Designing a nanobody against a DUF1499 domain-containing protein

The target was a DUF1499 domain-containing protein from a Gemmatimonadota bacterium.

Target sequence: MTLWSALTKGAVTTAPSSDDPDLCGRTYTIPFGDVWDAVVRLTAGGLRGWKMIRWDDDTGLVEAEVHGRMLNLTSDISVSVTLDVNAQTRVDLAARKRGRWGDLGANRRRVRRFVRELDRQLNASEDQILRTGRMGSAA

Starting nanobody, numbered sequentially along the chain: EVQLVESGGGVVQPGGSLRLSCVASRILVSDRQMAWYRQTPGNQRDWLATIVSGDPTFYADSVKGRFTVSRDNAKNTVYLQMNSLRPEDTALYYCRDNVYDYWGQGTLVTVSS

A model of the two together, with the target as the first chain:
Amino acid sequence: MTLWSALTKGAVTTAPSSDDPDLCGRTYTIPFGDVWDAVVRLTAGGLRGWKMIRWDDDTGLVEAEVHGRMLNLTSDISVSVTLDVNAQTRVDLAARKRGRWGDLGANRRRVRRFVRELDRQLNASEDQILRTGRMGSAA
Amino acid sequence: EVQLVESGGGVVQPGGSLRLSCVASRILVSDRQMAWYRQTPGNQRDWLATIVSGDPTFYADSVKGRFTVSRDNAKNTVYLQMNSLRPEDTALYYCRDNVYDYWGQGTLVTVSS
């Protein structure tokens, strides 16, 4: 991320095809229910600064306000848990800072932290995390 | 300074009940995402239950159906009603403001026959 992007961009999204390894989200071989429960645990209590606003167990969606410690950097973050075409569990995030100035990279760091903590909560092994995106699998 | 003070811990037999209280000062619990955690020696604090603005509640699987989180805004207090207590529920119980990361000092619950 360039300094100009950090000063002017306040939004990040994940996608399996992302060129940025921190923004690929996750595809797990772990069942939807277990992944969803871990997402709820993180947003309800596992991560500092998250305030749940809206959620739906059936669609696998959480909407949250996320508050920073300094500079009052507040973002709206959504977390989506879905089944992909191969019936694997997909987790994606979208984060947008409130206001018109950039987030100094905060939302990218929050996404990276969320994914790391989700892996930890699930005790996910390397073979339970499927590689995605244009980079393909390492072989 | 924000303070969270837990109380209501004690010794209880398996199958018994306790109600824990968390009294807040210098914040209003009505506006907060308030949570309960517990900790056994040598382990990380485990999340148990959260009450969010507007009073929806969320529970860890280990306590769902047995524990109930609630709040009384007039008393600025969050409660944890614990029913059907088991020896594995023995722990130090903490109240937390999840958004701003304020913690109480904890109240000890011991479940033993």

Every structure described here, and every gain, loss or tie in binding, was computed rather than measured.

Step 1. We began with F58V, in the binder's CDR2, where the phenylalanine lay against the target's V40, A44, M52 and W55. When it came to this substitution, predicted binding got much better, and we carried it forward. The valine kept contact with M52 and W55, and the neighbouring contacts rearranged. The binder's Q33 gave up hydrogen bonds to the backbone of target A44 and W50 but settled against K51. Its W47 traded target G45 for V40, and its N98 picked up G45. A smaller hydrophobic group may have let the two surfaces seat more comfortably.

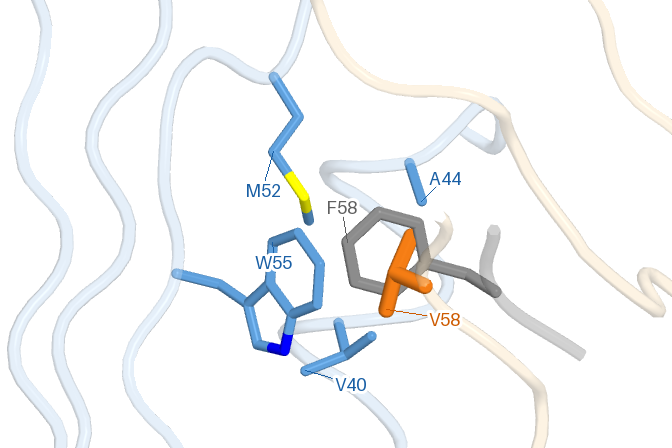
F58V beside target V40, A44, M52 and W55, with the old side chain in gray, the new one in orange and the target's residues in blue. Here and below, any dashes link polar atoms that lie close in one sampled model; some don't hold up in repeat predictions, and the text doesn't count them.

Step 2. Next came P56G, also in CDR2, at a proline that rested on the target's W55. In terms of predicted binding, it made the binder far inferior to the best design so far. Glycine only grazed W55, and the binder's V58 lost touch with target M52. Proline offers a nonpolar ring and restrains the backbone, and this version of the loop may have depended on either property.

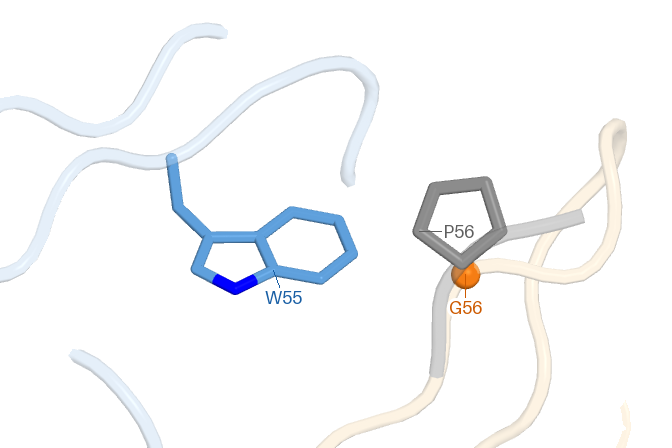
P56G beside target W55.

Step 3. S53P replaced a CDR2 serine that just brushed the target's K51, M52 and I53. This variant was built from the best design so far, and it was predicted to be much the weaker binder. It could not be placed on the target with any confidence, so there were no new contacts to interpret. Proline's restricted backbone may have been hard to accommodate in this design.

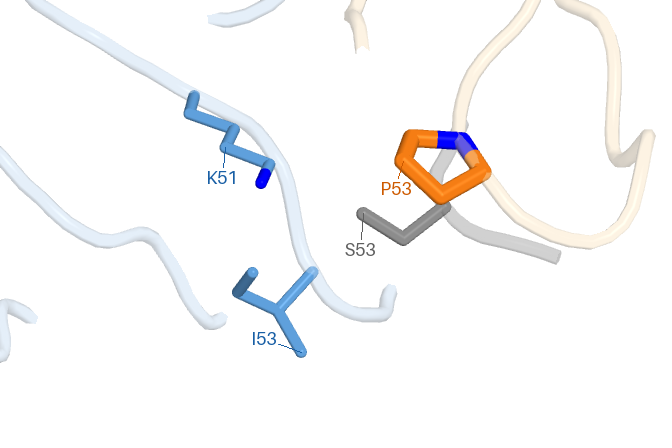
S53P beside target K51 and I53.

Step 4. We turned to CDR3 with N98A. The binder's asparagine hydrogen-bonded to the backbone of target A44 and sat against G45, where a helix gives way to a loop. With this substitution, affinity was expected to decrease. Alanine hardly reached either residue. Its methyl group was probably too short to fill the space, and it could not form a side-chain hydrogen bond.

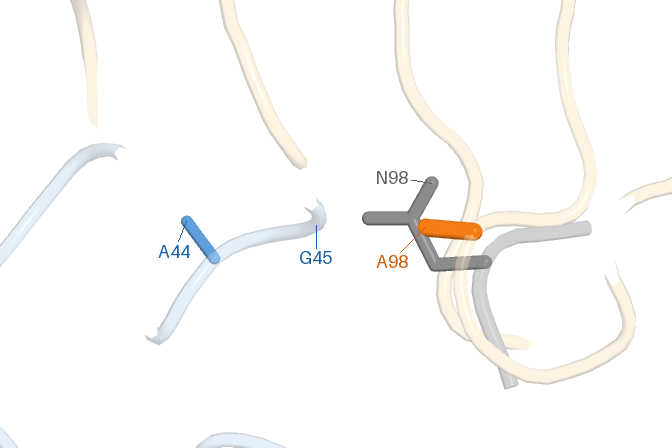
N98A beside target A44 and G45.

Step 5. V52L changed a CDR2 valine nestled against the target's M52, I53 and W55. By prediction, it rendered the binder far less potent than the best design so far. No reliable bound arrangement emerged. Leucine is also hydrophobic, but it is longer and branches farther from the backbone, which suggested a site particular about shape.

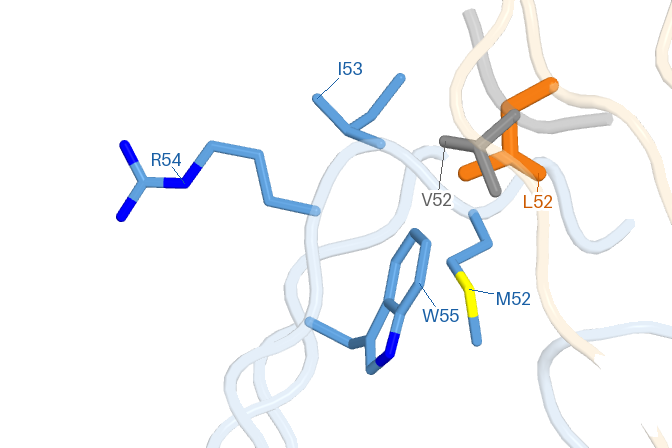
V52L beside target M52, I53, R54 and W55.

Step 6. We evaluated S53P+N98T. The binder's S53 had light contact with target K51, M52 and I53, while its N98 bonded to the backbone of A44 and leaned on G45. This binder was predicted to bind more strongly, and it became the best design so far, now carrying F58V+S53P+N98T. P53 lay against target K51, and T98 kept the G45 contact while pairing backbone to backbone with G49. The binder's Q33 gained hydrogen bonds to the backbone of target T43 and A44, and the backbone of its D31 bonded to K51, although its W47 left V40. Since S53P alone had fared badly, threonine may have seated CDR3 in a way that made room for the proline. N98T was never tested alone, so the credit belonged to the pair.

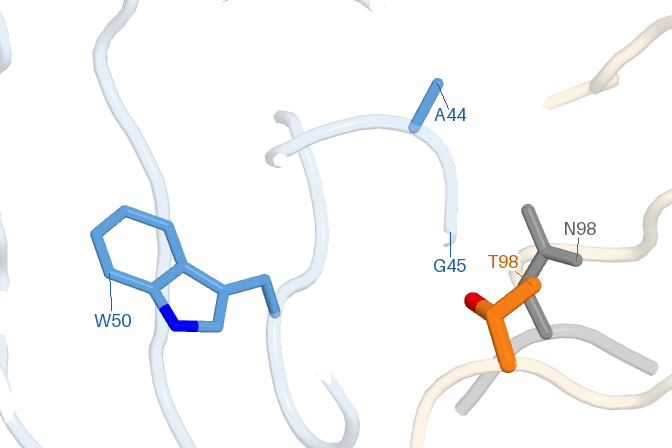
N98T beside target A44, G45 and W50.

Step 7. G54S added a side chain at a CDR2 glycine that had no consistent contact with the target. Here, predicted binding stayed about where it was, and we kept the glycine. The serine formed a hydrogen bond to the backbone of target I53, but the binder's V52 came away from W55. The polar gain and the hydrophobic loss may have cancelled.

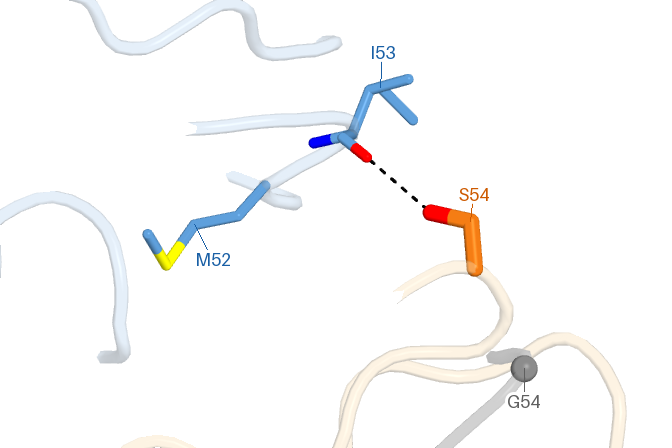
G54S beside target M52 and I53.

Step 8. V52K returned to the binder's V52, which at this stage rested on target W55. As for binding, the calculation put this variant far below the best design so far. It gave no trustworthy complex. Lysine brought both length and charge to a nonpolar contact, but uncharged leucine had also done badly, so excess length was the simplest shared explanation.

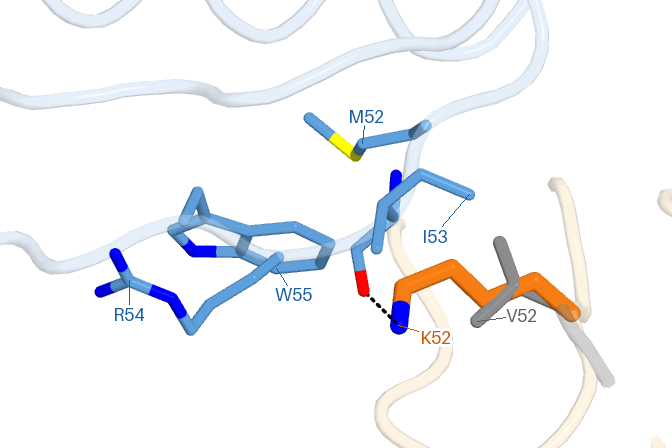
V52K beside target M52, I53, R54 and W55.

Step 9. D31H was in CDR1, where the binder's aspartate used its backbone to hydrogen-bond with target K51. Built from the best design so far, the variant was modelled as the weaker binder. Histidine made only glancing contact with K51, and the bond from the backbone of binder V99 to target R48 disappeared too. A ring in place of the small acid may have shifted the loops, or removed a favourable charge near the lysine.

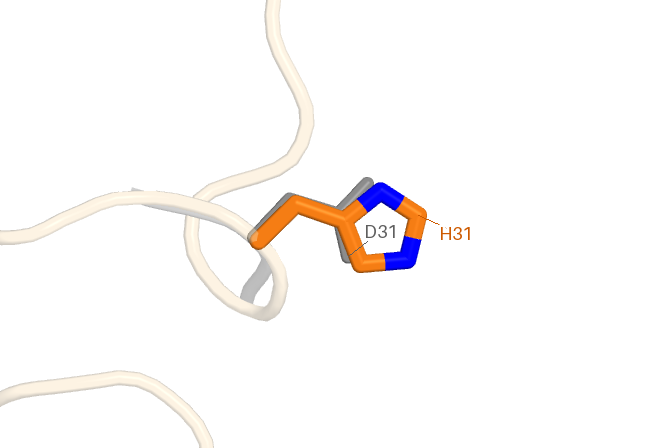
D31H, with no target residue close enough to be drawn.

Step 10. T98Y altered the CDR3 threonine that sat on target G45 and paired with the backbone of G49. In this event, predicted affinity dropped sharply. The variant found no convincing position on the target. A residue lying so close to the target's main chain probably had no room for an aromatic ring. With the earlier alanine result, this pointed to a side chain of modest size.

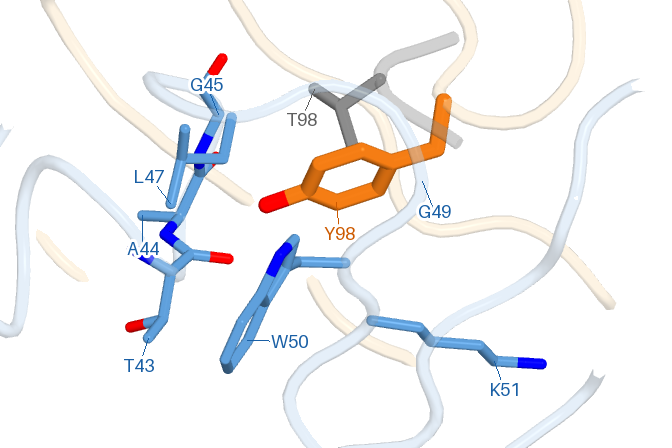
T98Y, laid onto the earlier design's pose, beside target T43, A44, G45, L47, G49, W50 and K51.

Step 11. T50E changed a CDR2 threonine that both touched target A44 and hydrogen-bonded to its backbone. The substitution was expected to leave the binder much less potent than the best design so far. How it would sit on the target remained unresolved. The end of a helix exposes carbonyl oxygens, which suit a hydroxyl donor. Glutamate is longer, negatively charged and normally unable to donate, so it was probably a poor partner.

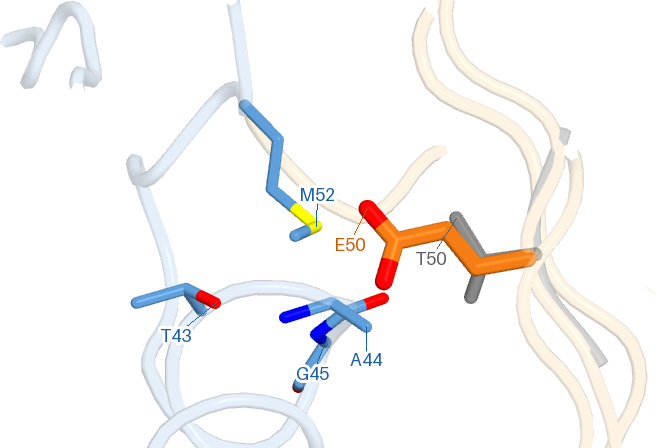
T50E, laid onto the earlier design's pose, beside target T43, A44, G45 and M52.

Step 12. We evaluated Q33Y, in CDR1. The binder's glutamine hydrogen-bonded to the backbone of target T43, A44, W50 and M52 and lay against K51, bridging helix and strand. This binder was predicted to bind far more weakly than the best design so far. No dependable model of the complex was obtained. A glutamine amide can donate and accept hydrogen bonds within a small space, a role that a bulky ring with a distant hydroxyl was unlikely to fill.

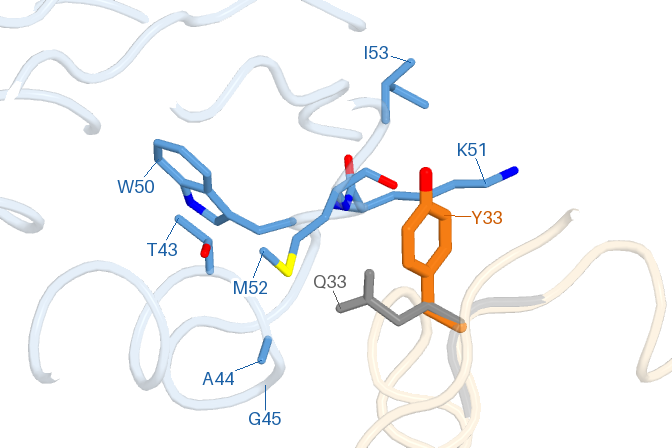
Q33Y, laid onto the earlier design's pose, beside target T43, A44, G45, W50, K51, M52 and I53.

Step 13. D31Y+V99D changed CDR1 and CDR3 together. The backbone of binder D31 bonded to target K51. The binder's V99 bonded through its backbone to target R48 and G49, and lay against G49, K51 and H67. With this pair, predicted binding got much worse. The binding geometry became too uncertain to read. Aspartate may have been unwelcome in the space that valine filled, but this step could not separate its effect from the tyrosine's.

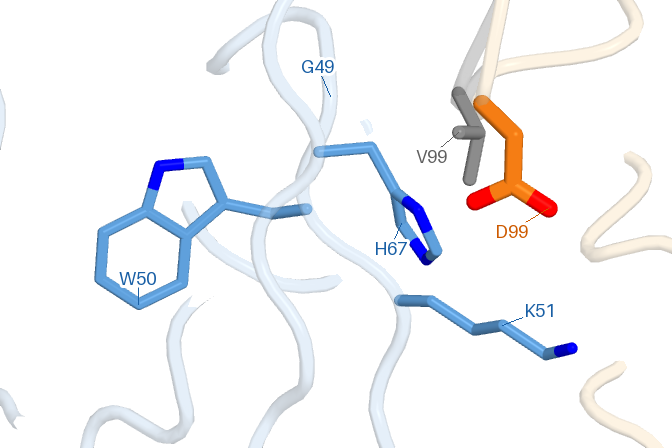
V99D, laid onto the earlier design's pose, beside target G49, W50, K51 and H67.

Step 14. Q33R revisited the binder's glutamine and its bonds to the backbone of target T43, A44, W50 and M52. In terms of computed binding, it made the binder far inferior to the best design so far. It yielded no credible docked structure. Arginine is a good hydrogen-bond donor, but its side chain cannot accept, and it would bring positive charge close to target K51. Like tyrosine, it may simply have been too large.

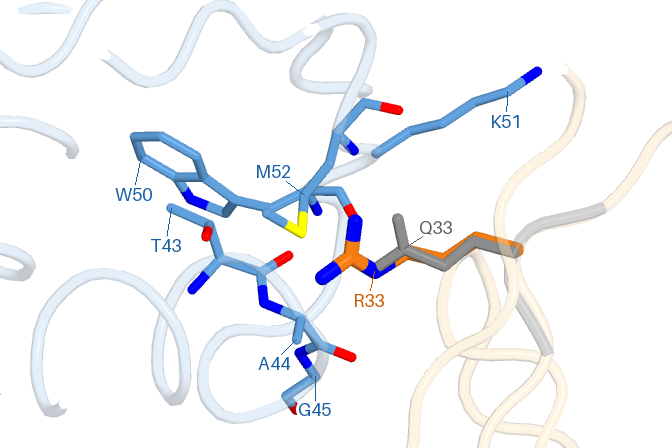
Q33R, laid onto the earlier design's pose, beside target T43, A44, G45, W50, K51 and M52.

Step 15. Y100F+D101E changed neighbours in CDR3. The binder's Y100 skimmed target R48 and H67, and its D101 lay against R48. Made from the best design so far, this variant was predicted to be the weaker binder. F100 had no lasting contact, while E101 formed a salt bridge with R48. The binder's T98 gained a bond to the backbone of target W50, and its W47 reached G45. However, its R96 and T98 both let go of target G45, and its V58 lost a contact with V40. The salt bridge apparently did not repay that rearrangement, though neither substitution could be blamed alone.

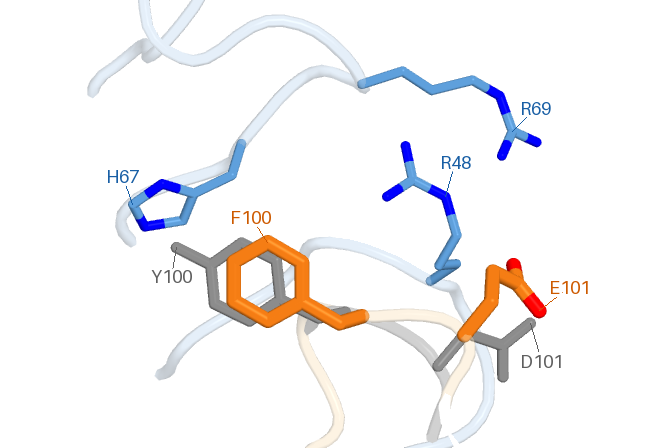
Y100F+D101E beside target R48, H67 and R69.

Step 16. We then tried D31Y by itself, at the binder aspartate whose backbone bonded to target K51. With this substitution, affinity was expected to fall steeply. Tyrosine scarcely met K51. The binder's V99 lost its bond to target R48, as it had with histidine, and its V58 lost V40. Both rings seemed to disturb the fit well beyond their own position. D31Y could therefore have accounted for the loss in step 13, leaving the effect of V99D unknown.

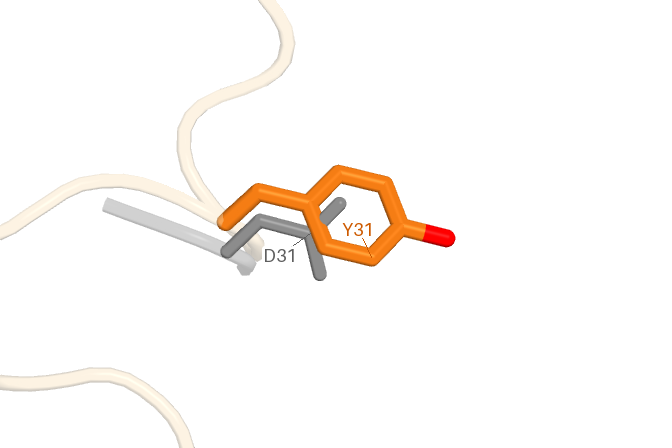
D31Y, with no target residue close enough to be drawn.

Step 17. P56G again replaced the binder proline that rested on target W55, now in the design carrying F58V+S53P+N98T. It was predicted to render the binder more potent than the best design so far, and we kept it. Glycine once more only grazed W55. The binder's Q33 gained contact with target A44, while its D31 lost the bond to K51, so that bond was evidently dispensable. These contacts did not explain the reversal from step 2. Perhaps, with a proline now at position 53, the loop benefited from flexibility at 56.

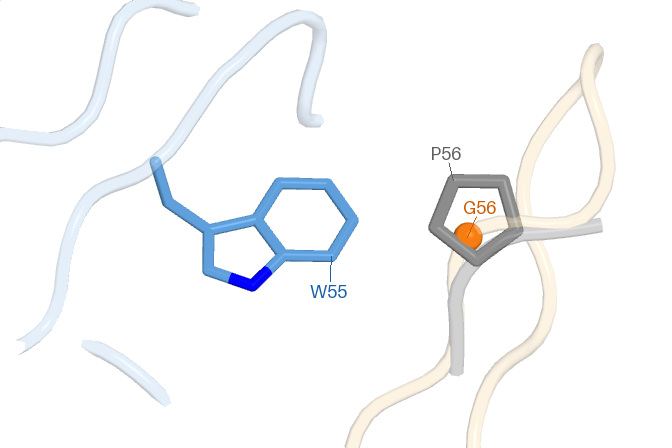
P56G beside target W55.

The best design overall carried S53P+P56G+F58V+N98T. It was predicted to bind far better than the starting nanobody, and its interface was modelled with confidence.

Final sequence: EVQLVESGGGVVQPGGSLRLSCVASRILVSDRQMAWYRQTPGNQRDWLATIVPGDGTVYADSVKGRFTVSRDNAKNTVYLQMNSLRPEDTALYYCRDTVYDYWGQGTLVTVSS

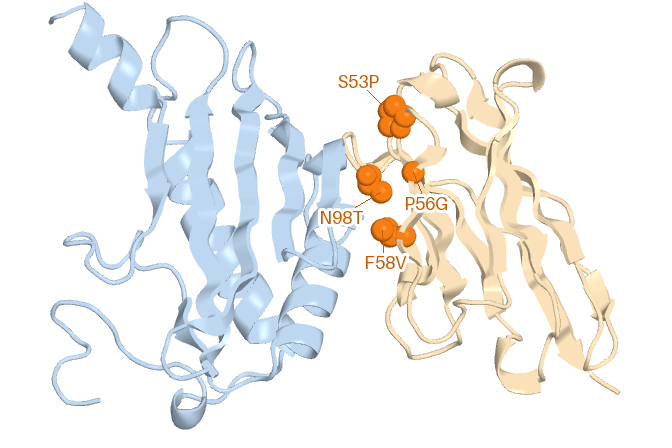
The whole final complex, with the target in pale blue, the binder in pale orange and the side chains that differ from the start as orange spheres.

So what did this target want? The predictions favoured a binder that met the exposed backbone from target T43 to M52 with well-fitted polar groups. That meant glutamine at binder position 33, threonine at 50 and a modestly sized residue at 98, where threonine worked together with P53. The binder's Y37 and R96 also bonded to the backbone of target G45, and its W47 covered R41 and A44, though none of these was varied. Its V99 linked the target's R48 and G49 to K51 and H67.

On the hydrophobic patch formed by target V40, M52 and W55, the predictions favoured compact valines at binder positions 52 and 58, and they preferred aspartate to a ring at 31. They argued against longer side chains at 52, tyrosine or arginine at 33, glutamate at 50, and alanine or tyrosine at 98. An added hydrogen bond or salt bridge brought no predicted gain when other contacts were lost along with it. Finally, they favoured P53 and G56 only in combination with other substitutions, so the CDR2 loop was best judged together with the rest of the interface.